# Design review of a minibinder against ribonuclease VapC

The site on ribonuclease VapC posed a problem of mixed chemistry. Its helices presented leucine, valine and phenylalanine side chains among lysines, arginine, glutamates and small polar groups. A binder had to cover the nonpolar surface while leaving those polar neighbours with either water or a hydrogen-bond partner.

Target sequence: MWLLDTNICVYLLNGNEHLKQKVRKTGVQNLAVSNAVLAELYFGAYNSTKVKANIATIESFRKHLTIFADSVESARQFGKIKADLKRQGKRIEDFDILVASIALANKCRLVTHNTNHFARIAGLHVEDWLASP

Starting minibinder, 92 residues: GPDDEFDPDADDEDPEDEPDRIAYVRRIRNFIYRHNGDPDLINRAYRRVRRRYRRARRRGQPRRFVRALRYHYRFLAILADDPPPDDRFDQQ

Co-folded model of the target and the binder:
Amino acid sequence: MWLLDTNICVYLLNGNEHLKQKVRKTGVQNLAVSNAVLAELYFGAYNSTKVKANIATIESFRKHLTIFADSVESARQFGKIKADLKRQGKRIEDFDILVASIALANKCRLVTHNTNHFARIAGLHVEDWLASP
Amino acid sequence: GPDDEFDPDADDEDPEDEPDRIAYVRRIRNFIYRHNGDPDLINRAYRRVRRRYRRARRRGQPRRFVRALRYHYRFLAILADDPPPDDRFDQQ
């Protein structure tokens, strides 16, 4: 199961051909999005010039993917990750820690272009689907 | 029947009742999961489901069915090679 971050979703929805090829190789049934990322996608749609059309696209997108909500286990992971990063003197936005915690709780690979951002989180598998060959 | 797969090349009759409409929508979802790796099949499915949506809306079929067809063809547009510009996501 691959969990997509917000930027990956935006590039895919805007027709990025490389991401479409990655989706074809991986399989749509193996893709997931968190409610946290959906919230960002909805914000982008409501903040756009074509609100109705963009909402309809997000509805269509989410209805074909697995959706992960936060859980007691993701909350436990969030606390552990944030404490570990504080001990390392590293700062990562709480939103990114939340996305990582959901990926760990659901045993997902996280798909992101911000691989350095997530590299310090123990046990998290990260893939960059926008990396150059 | 319940084993039928959505065929993007068939011009099937409209579903007659709610169970048949639910089954038809489910067959499209199953087709997407099975065949999303084949862009030619996805492109043909996009065109077929879009035509079905327009026909269902024109005939005044139940709103749930029309909306489900819209969700399917718009998702197929995300994966299609060359969808019409007005079907593309326009964020910003």
């Amino acid at each position: 199961m691959w969990l997509l971050d917000t930027n990956i979703c935006v590039y895919l929805l805007n027709g990025n051909e490389h991401l479409k090829q990655k989706v074809r190789k991986t399989g749509v049934q193996n893709l997931a999005v968190s409610n946290a990322v959906l919230a960002e996608l909805y914000f982008g749609a409501y903040n756009s010039t074509k609100v109705k059309a963009n909402i309809a696209t997000i509805e269509s997108f989410r209805k074909h993917l697995t959706i992960f909500a936060d859980s007691v286990e993701s909350a436990r992971q969030f606390g552990k990750i944030k404490a570990d990063l504080k001990r390392q003197g590293k700062r990562i936005e709480d939103f990114d820690i939340l996305v990582a915690s959901i990926a760990l709780a659901n045993k997902c690979r996280l798909v992101t272009h911000n691989t350095n951002h997530f590299a310090r989180i123990a046990g998290l598998h990260v893939e960059d689907w926008l990396a150059s060959p | 029947g319940p084993d039928d797969e959505f065929d993007p090349d068939a011009d099937d009759e409209d579903p007659e009742d709610e169970p048949d409409r639910i089954a038809y929508v489910r067959r499209i979802r199953n087709f997407i999961y099975r065949h999303n790796g084949d862009p030619d099949l996805i492109n043909r499915a996009y065109r077929r489901v879009r035509r079905r949506y327009r026909r269902a809306r024109r005939r005044g079929q139940p709103r749930r069915f029309v909306r489900a067809l819209r969700y399917h063809y718009r998702f197929l547009a995300i994966l299609a090679d060359d969808p019409p510009p007005d079907d593309r996501f326009d964020q910003q």

All structures and binding effects described here were computed, and none was measured in an experiment.

In the starting model, the binder's third helix laid Phe75 and Ile78 against target Phe61 and its neighbours. Binder Tyr33 and Asn36, in and just after the first helix, met target Val28 and Gln29, while the binder's C-terminal tail reached target Leu13, Gly44 and Asn54. Each variant was made from, and compared with, the best design at that point, called the parent sequence.

## The first helix, its loop and the third helix

Asn36 to Ile together with Phe75 to Asn was predicted to impair binding severely. In the parent, binder Asn36 had hydrogen-bonded to target Gln29 and the backbone of Val28, and binder Phe75 had rested against target Val28, Ser60, Phe61 and His64. The variant could not be placed reliably on the target. Trading a well-packed ring for a small amide was plausibly costly, but the two mutations were not separated.

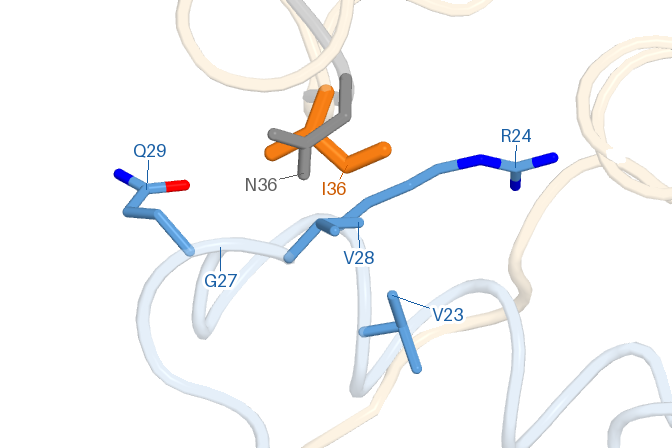
Asn36 to Ile is overlaid on the parent's pose near target Gly27, Val28 and Gln29, with the old side chain gray, the new one orange and target residues blue. Throughout, dashed lines are the polar contacts of just the one model drawn; a bond that most other predictions lack is treated as absent in the text.

With Asn36 to His, His72 to Leu and Leu79 to Asp, the modelled interaction became far weaker. No dependable bound arrangement emerged. Besides altering position 36, the variant removed the imidazole through which binder His72 had hydrogen-bonded to target His64. It also put a charge at binder position 79, whose backbone had bonded to target Arg24.

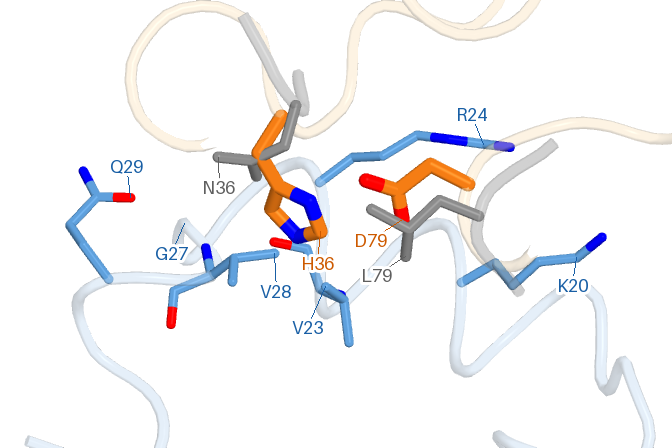
Asn36 to His and Leu79 to Asp are overlaid on the parent's pose beside target Lys20, Val23, Arg24 and Val28.

Asn36 to Phe alone was expected to hurt binding greatly. A phenyl ring could not supply the amide's hydrogen bonds, and it may have been too bulky beside target Gly27 and Val28. The complex was too uncertain to show which mattered.

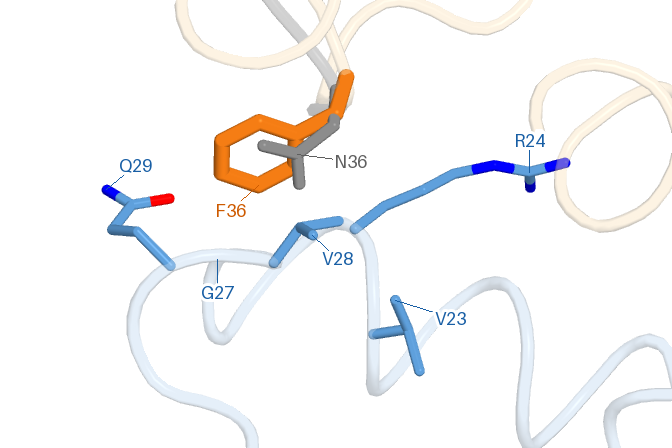
Asn36 to Phe is shown with target Arg24, Gly27, Val28 and Gln29.

Tyr71 to His left predicted binding about the same, and it was not adopted. Both rings lay against target Glu59, Ser60 and Lys63. A hydrogen bond to target Ser60 was present in both, made by the binder's backbone before and by the histidine afterwards. The smaller ring apparently served this polar patch about equally well.

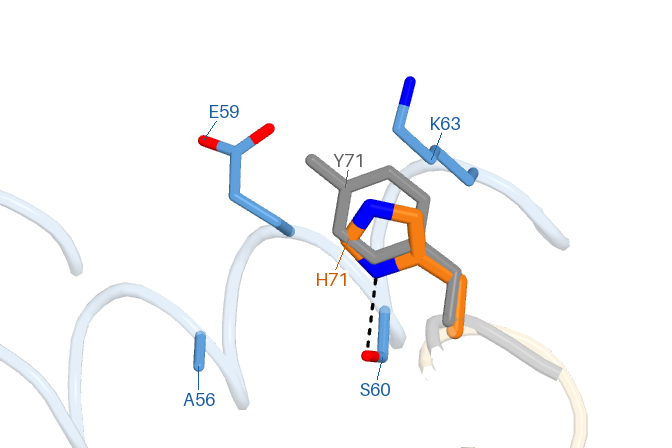
Tyr71 to His is shown with target Glu59, Ser60 and Lys63.

Leu79 to Asp, this time by itself, was predicted to impair binding sharply. The binder no longer had a well-defined position. Aspartate could in principle have kept the backbone hydrogen bond to target Arg24, so the likelier problem was its side chain, a carboxylate replacing hydrocarbon near target Val23 and Val28.

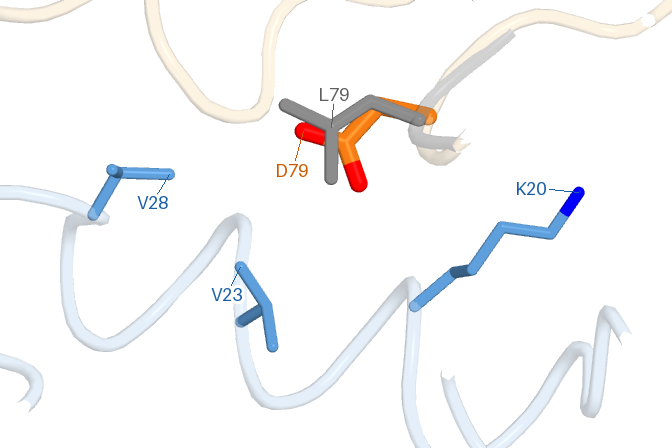
Leu79 to Asp is overlaid on the parent's pose near target Lys20, Val23 and Val28.

Pairing Ile32 to Met with Tyr33 to Gln made the modelled interaction much weaker. Binder Ile32 had only grazed target His64, whereas Tyr33 had covered target Val28, Gln29 and His64 and bonded to the His64 backbone. Loss of that aromatic surface was one possible cause, although the variant gave no trustworthy complex and neither mutation was tested alone.

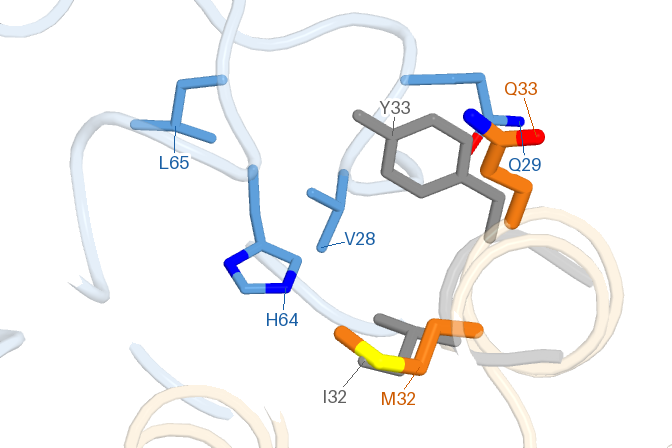
Ile32 to Met and Tyr33 to Gln are shown with target Val28, Gln29, His64 and Leu65.

## The C-terminal tail and the edges of the site

The combination of Tyr71 to Asn, Phe89 to Tyr and Gln91 to Met was predicted to improve binding, and it became the parent sequence. Binder Asn71 kept contact with target Ser60 and Lys63 but gave up Glu59. Binder Tyr89 retained target Leu13, Asn54 and Thr57, added Ile58, and hydrogen-bonded to the backbone of Leu41. Binder Met91 reached target Val10 as well as Gly44. Fuller nonpolar coverage by the tail may have explained the gain, though no single mutation could be credited.

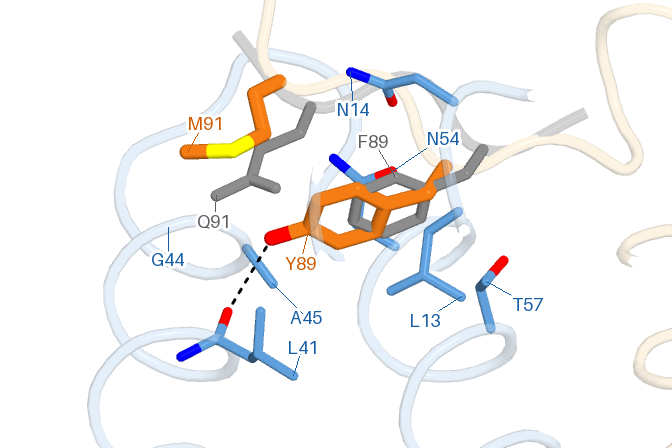
Phe89 to Tyr and Gln91 to Met are shown with target Leu13, Leu41, Gly44, Asn54 and Thr57.

Pro39 to Gln, Asp90 to Glu and Met91 to Lys were together expected to hurt binding. Binder Gln39 replaced proline's packing against target Arg24 with a hydrogen bond. Binder Glu90 lost the salt bridge to target Lys50 and the backbone bond to Asn54, while binder Lys91 left target Val10 and Gly44 and merely brushed Asn14. A backbone bond from binder Gln92 to target Thr49 also disappeared. The tail seemed to have loosened, perhaps because lysine suited methionine's nonpolar niche poorly.

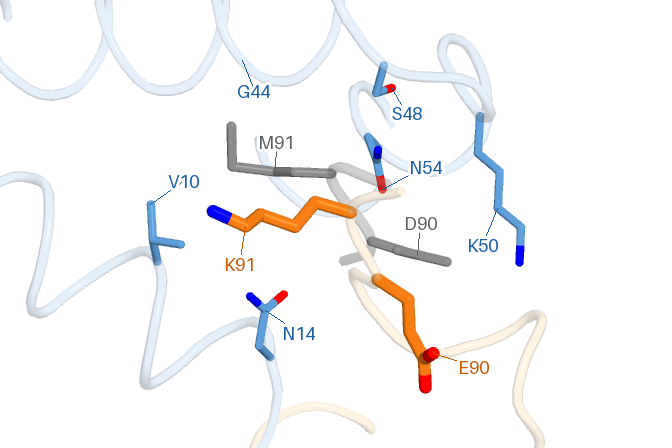
Asp90 to Glu and Met91 to Lys are shown with target Val10, Asn14, Gly44, Lys50 and Asn54.

Ala80 to Ser made no appreciable difference to predicted binding and was not carried forward. This position bonded to target Lys20 through its backbone, which either residue could provide. Elsewhere, binder Arg29 gained a hydrogen bond to the backbone of target Lys63, and binder Gln92 lost its bond to target Thr49.

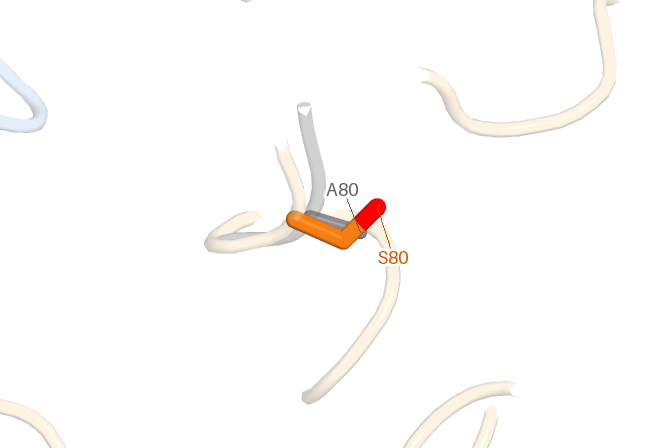
Ala80 to Ser is shown with no target residue close enough to be drawn.

With Asn36 to Val and the reversion of Tyr89 to Phe, the modelled interaction got stronger, and both mutations entered the parent sequence. Binder Val36 gave up target Gly27 and the hydrogen bond to Val28, lying instead against Arg24 and Val28. Binder Phe89 lost the bond to target Leu41 but kept its packing partners and added Asn14. Binder Phe75 also gained target Leu65 and binder Ile78 gained target Thr57, while binder Gln92 lost its bond to target Thr49. The lost hydrogen bonds thus appeared dispensable, suggesting that size had been the difficulty with phenylalanine at position 36.

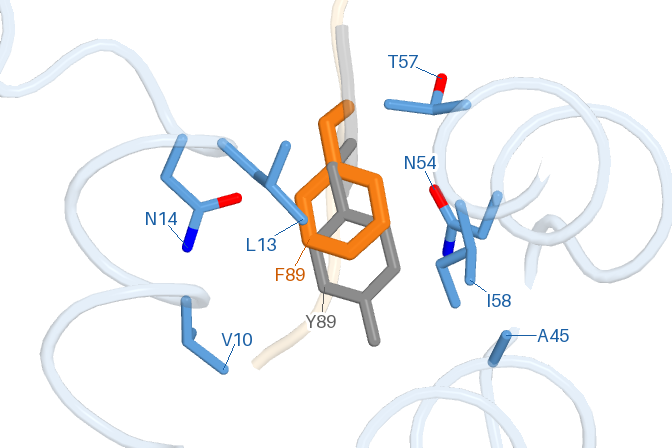
Tyr89 to Phe is shown with target Leu13, Asn14, Asn54, Thr57 and Ile58.

Pro84 to Glu was expected to help binding and was kept in the parent sequence. Neither residue made lasting contact with the target, so the contacts did not explain the result. Replacing the middle of three consecutive prolines might have let the tail settle more easily.

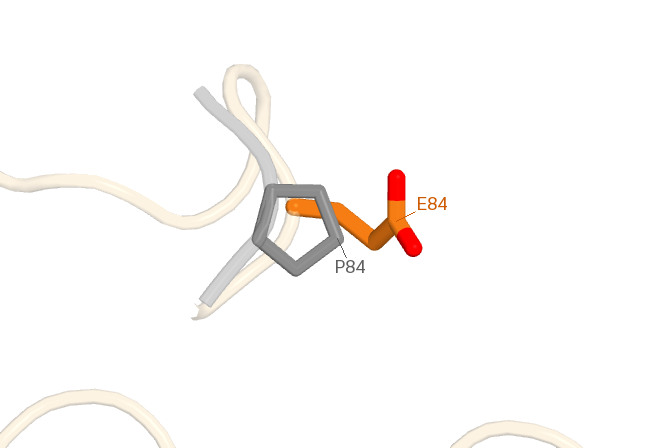
Pro84 to Glu is shown without target residues, none being near enough to draw.

## The third helix and its flanking loops

Val36 to Trp with Arg74 to Tyr was predicted to impair binding greatly. Binder Trp36 touched more of the target, adding Val23 and Gly27. Binder Tyr74 stayed against target Ala56 but lost arginine's hydrogen bonds to Thr57 and the Ala53 backbone, and binder Asn71 parted from target Lys63. The wider contact at position 36 either failed to offset these losses or brought crowding of its own.

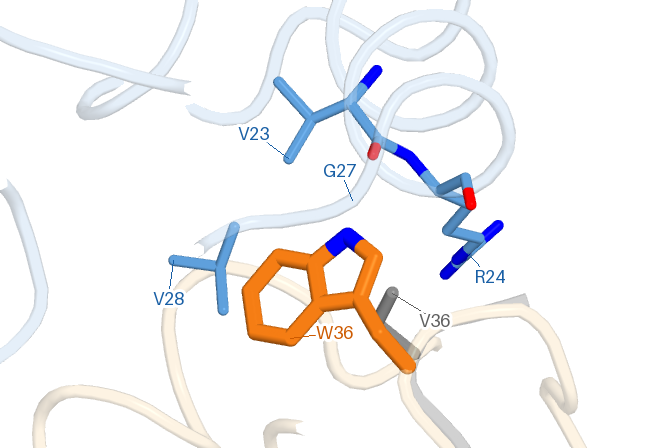
Val36 to Trp is shown with target Val23, Arg24, Gly27 and Val28.

When Arg74 to Tyr came with Gly37 to Asp, the modelled interaction got weaker. Binder position 37 only skimmed target Arg24 before and after. Binder Tyr74 again lacked arginine's hydrogen bonds, and binder Leu79 lost contact with target Val23. The repeated loss suggested that the guanidinium group mattered, although Arg74 was never mutated alone.

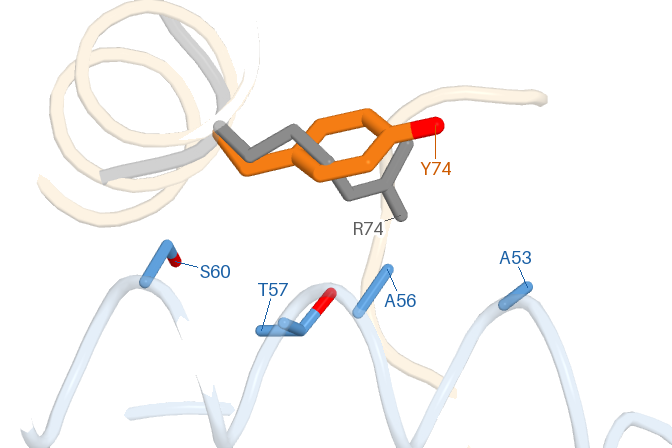
Arg74 to Tyr is shown with target Ala53, Ala56, Thr57 and Ser60.

A variant carrying Arg67 to His, Ile78 to Leu and Leu79 to Pro was expected to hurt binding badly. Its placement on the target was unresolved. Binder Arg67 had made no persistent contact, but Ile78 had fitted among target Leu12, Leu13, Thr57 and Phe61, and binder Leu79 had met target Val23. Proline may have distorted the end of the helix, and leucine's different branching may have spoiled the fit at position 78.

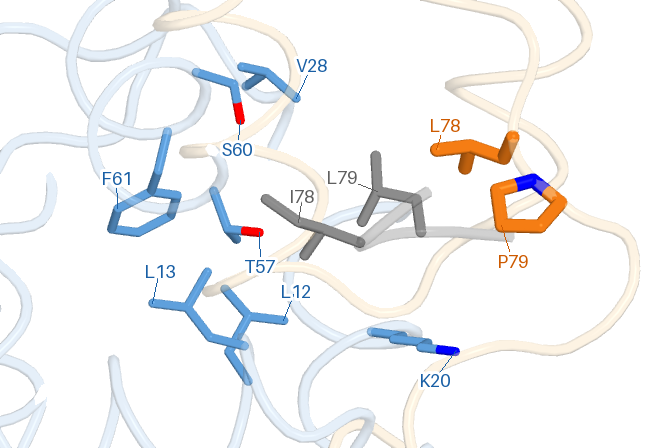
Ile78 to Leu and Leu79 to Pro are overlaid on the parent's pose near target Leu12, Leu13, Lys20 and Phe61.

Leu79 to Ala plus Asp90 to His made the modelled interaction far weaker. Binder Ala79 kept the backbone bond to target Arg24 but no longer reached Val23. Binder His90 preserved the contacts with target Lys50 and Asn54, though without a negative charge to complement the lysine. Binder Asn71, Phe75 and Phe89 lost target Lys63, Leu65 and Asn14, respectively, suggesting a wider loosening.

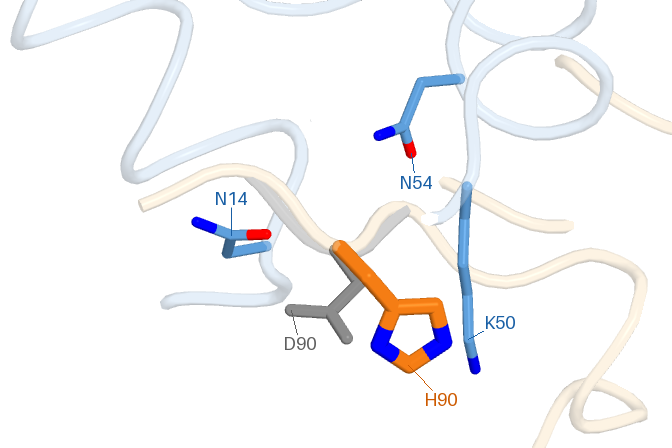
Asp90 to His is shown with target Asn14, Lys50 and Asn54.

## The margins of the interface

Asp87 to Gly was predicted to impair binding severely. Both residues made only glancing contact with target Thr57, so direct contacts explained little. Further along the tail, binder Phe89 lost target Asn14 and binder Asp90 lost its packing against target Lys50, while elsewhere binder Val36 gained target Gly27. Glycine may have made the tail too flexible to hold its position.

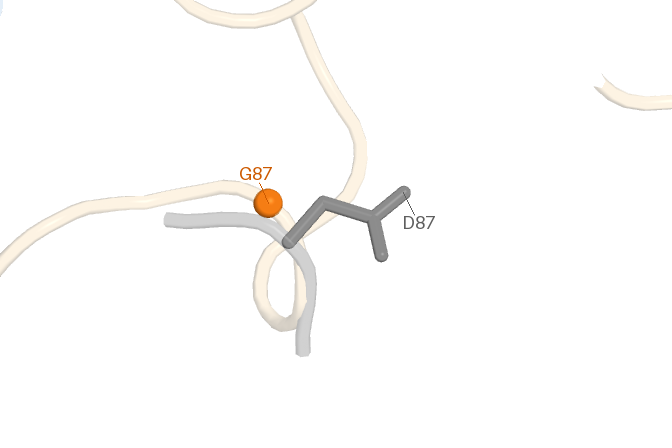
Asp87 to Gly is shown with no target residue within drawing range.

Ile32 to Asn was expected to hurt binding greatly. Its own faint contact with target His64 was unchanged, yet binder Tyr33, Pro39 and Asn71 lost their packing against target Gln29, Arg24 and Ser60, respectively. Isoleucine may have braced the binder's helices in a way that a polar amide could not.

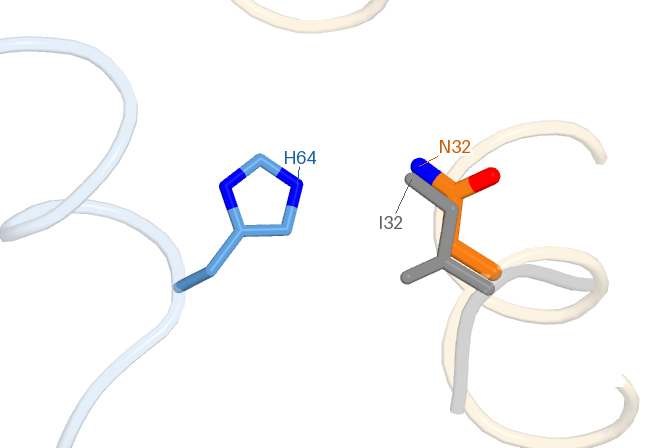
Ile32 to Asn is shown beside target His64.

## The nonpolar surface around target Leu13 and Val28

Shortening two side chains, Val36 to Ala and Ile78 to Val, weakened the modelled interaction. Binder Ala36 scarcely reached target Arg24 and Val28. Binder Val78 kept target Leu13 but lost Leu12, Thr57 and Phe61, and binder Leu79 lost target Val23. Both smaller residues appeared to leave space unfilled.

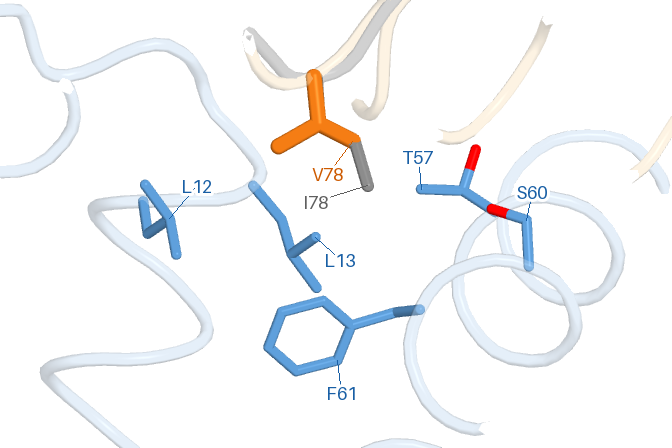
Ile78 to Val is shown with target Leu12, Leu13, Thr57 and Phe61.

Ile78 to Tyr, Leu79 to Val and Ala80 to Glu were jointly predicted to impair binding heavily. No credible bound structure was obtained. Tyrosine may have been too large for the space between target Leu13 and Phe61, and valine too short to reach target Val23, but the glutamate could also have contributed.

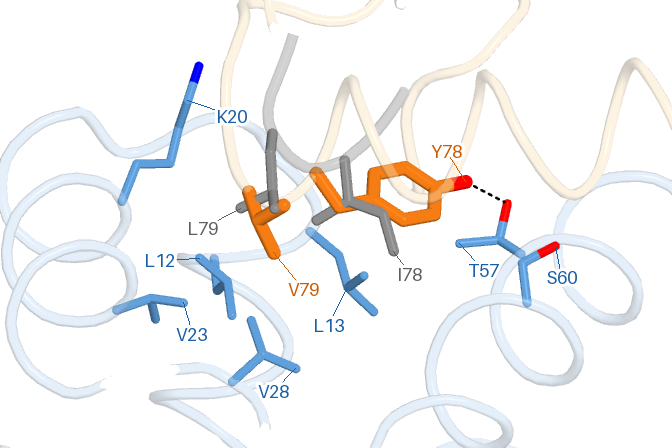
Ile78 to Tyr and Leu79 to Val are shown with target Leu12, Leu13, Val23 and Thr57.

## The whole interface

The best design carried Asn36 to Val, Tyr71 to Asn, Pro84 to Glu and Gln91 to Met. It was predicted to bind far better than the starting design, and its interface was modelled with confidence.

Final sequence: GPDDEFDPDADDEDPEDEPDRIAYVRRIRNFIYRHVGDPDLINRAYRRVRRRYRRARRRGQPRRFVRALRNHYRFLAILADDPEPDDRFDMQ

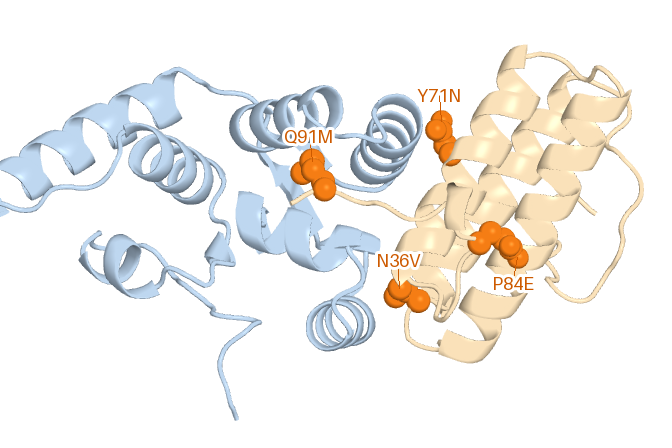
The final complex is shown with the target pale blue, the binder pale orange and the side chains that differ from the start as orange spheres.

The predictions favored a nonpolar centre on the binder's third helix: aromatic Phe75 against target Val28 and Phe61, Ile78 against target Leu12 and Leu13, and Leu79 against target Val23. Around it they favored hydrogen bonds from binder Arg74 to target Ala53 and Thr57, and from binder Tyr33 and His72 to target His64. A compact valine suited binder position 36, while positions 71 and 80 tolerated the polar replacements asparagine or histidine, and serine, respectively. In the tail, the preferred design placed hydrophobic Phe89 near target Leu13 and Ile58 and Met91 near target Val10 and Leu41, with acidic residues at binder positions 84, 87 and 90.

The clearest things to avoid, each predicted from a single mutation, were phenylalanine at binder position 36, aspartate at 79, asparagine at 32 and glycine at 87, the last two despite hardly meeting the target. Combined mutations argued more tentatively against reshaping Ile78, removing the rings of Tyr33 or Phe75, replacing Arg74, or putting lysine in place of Met91.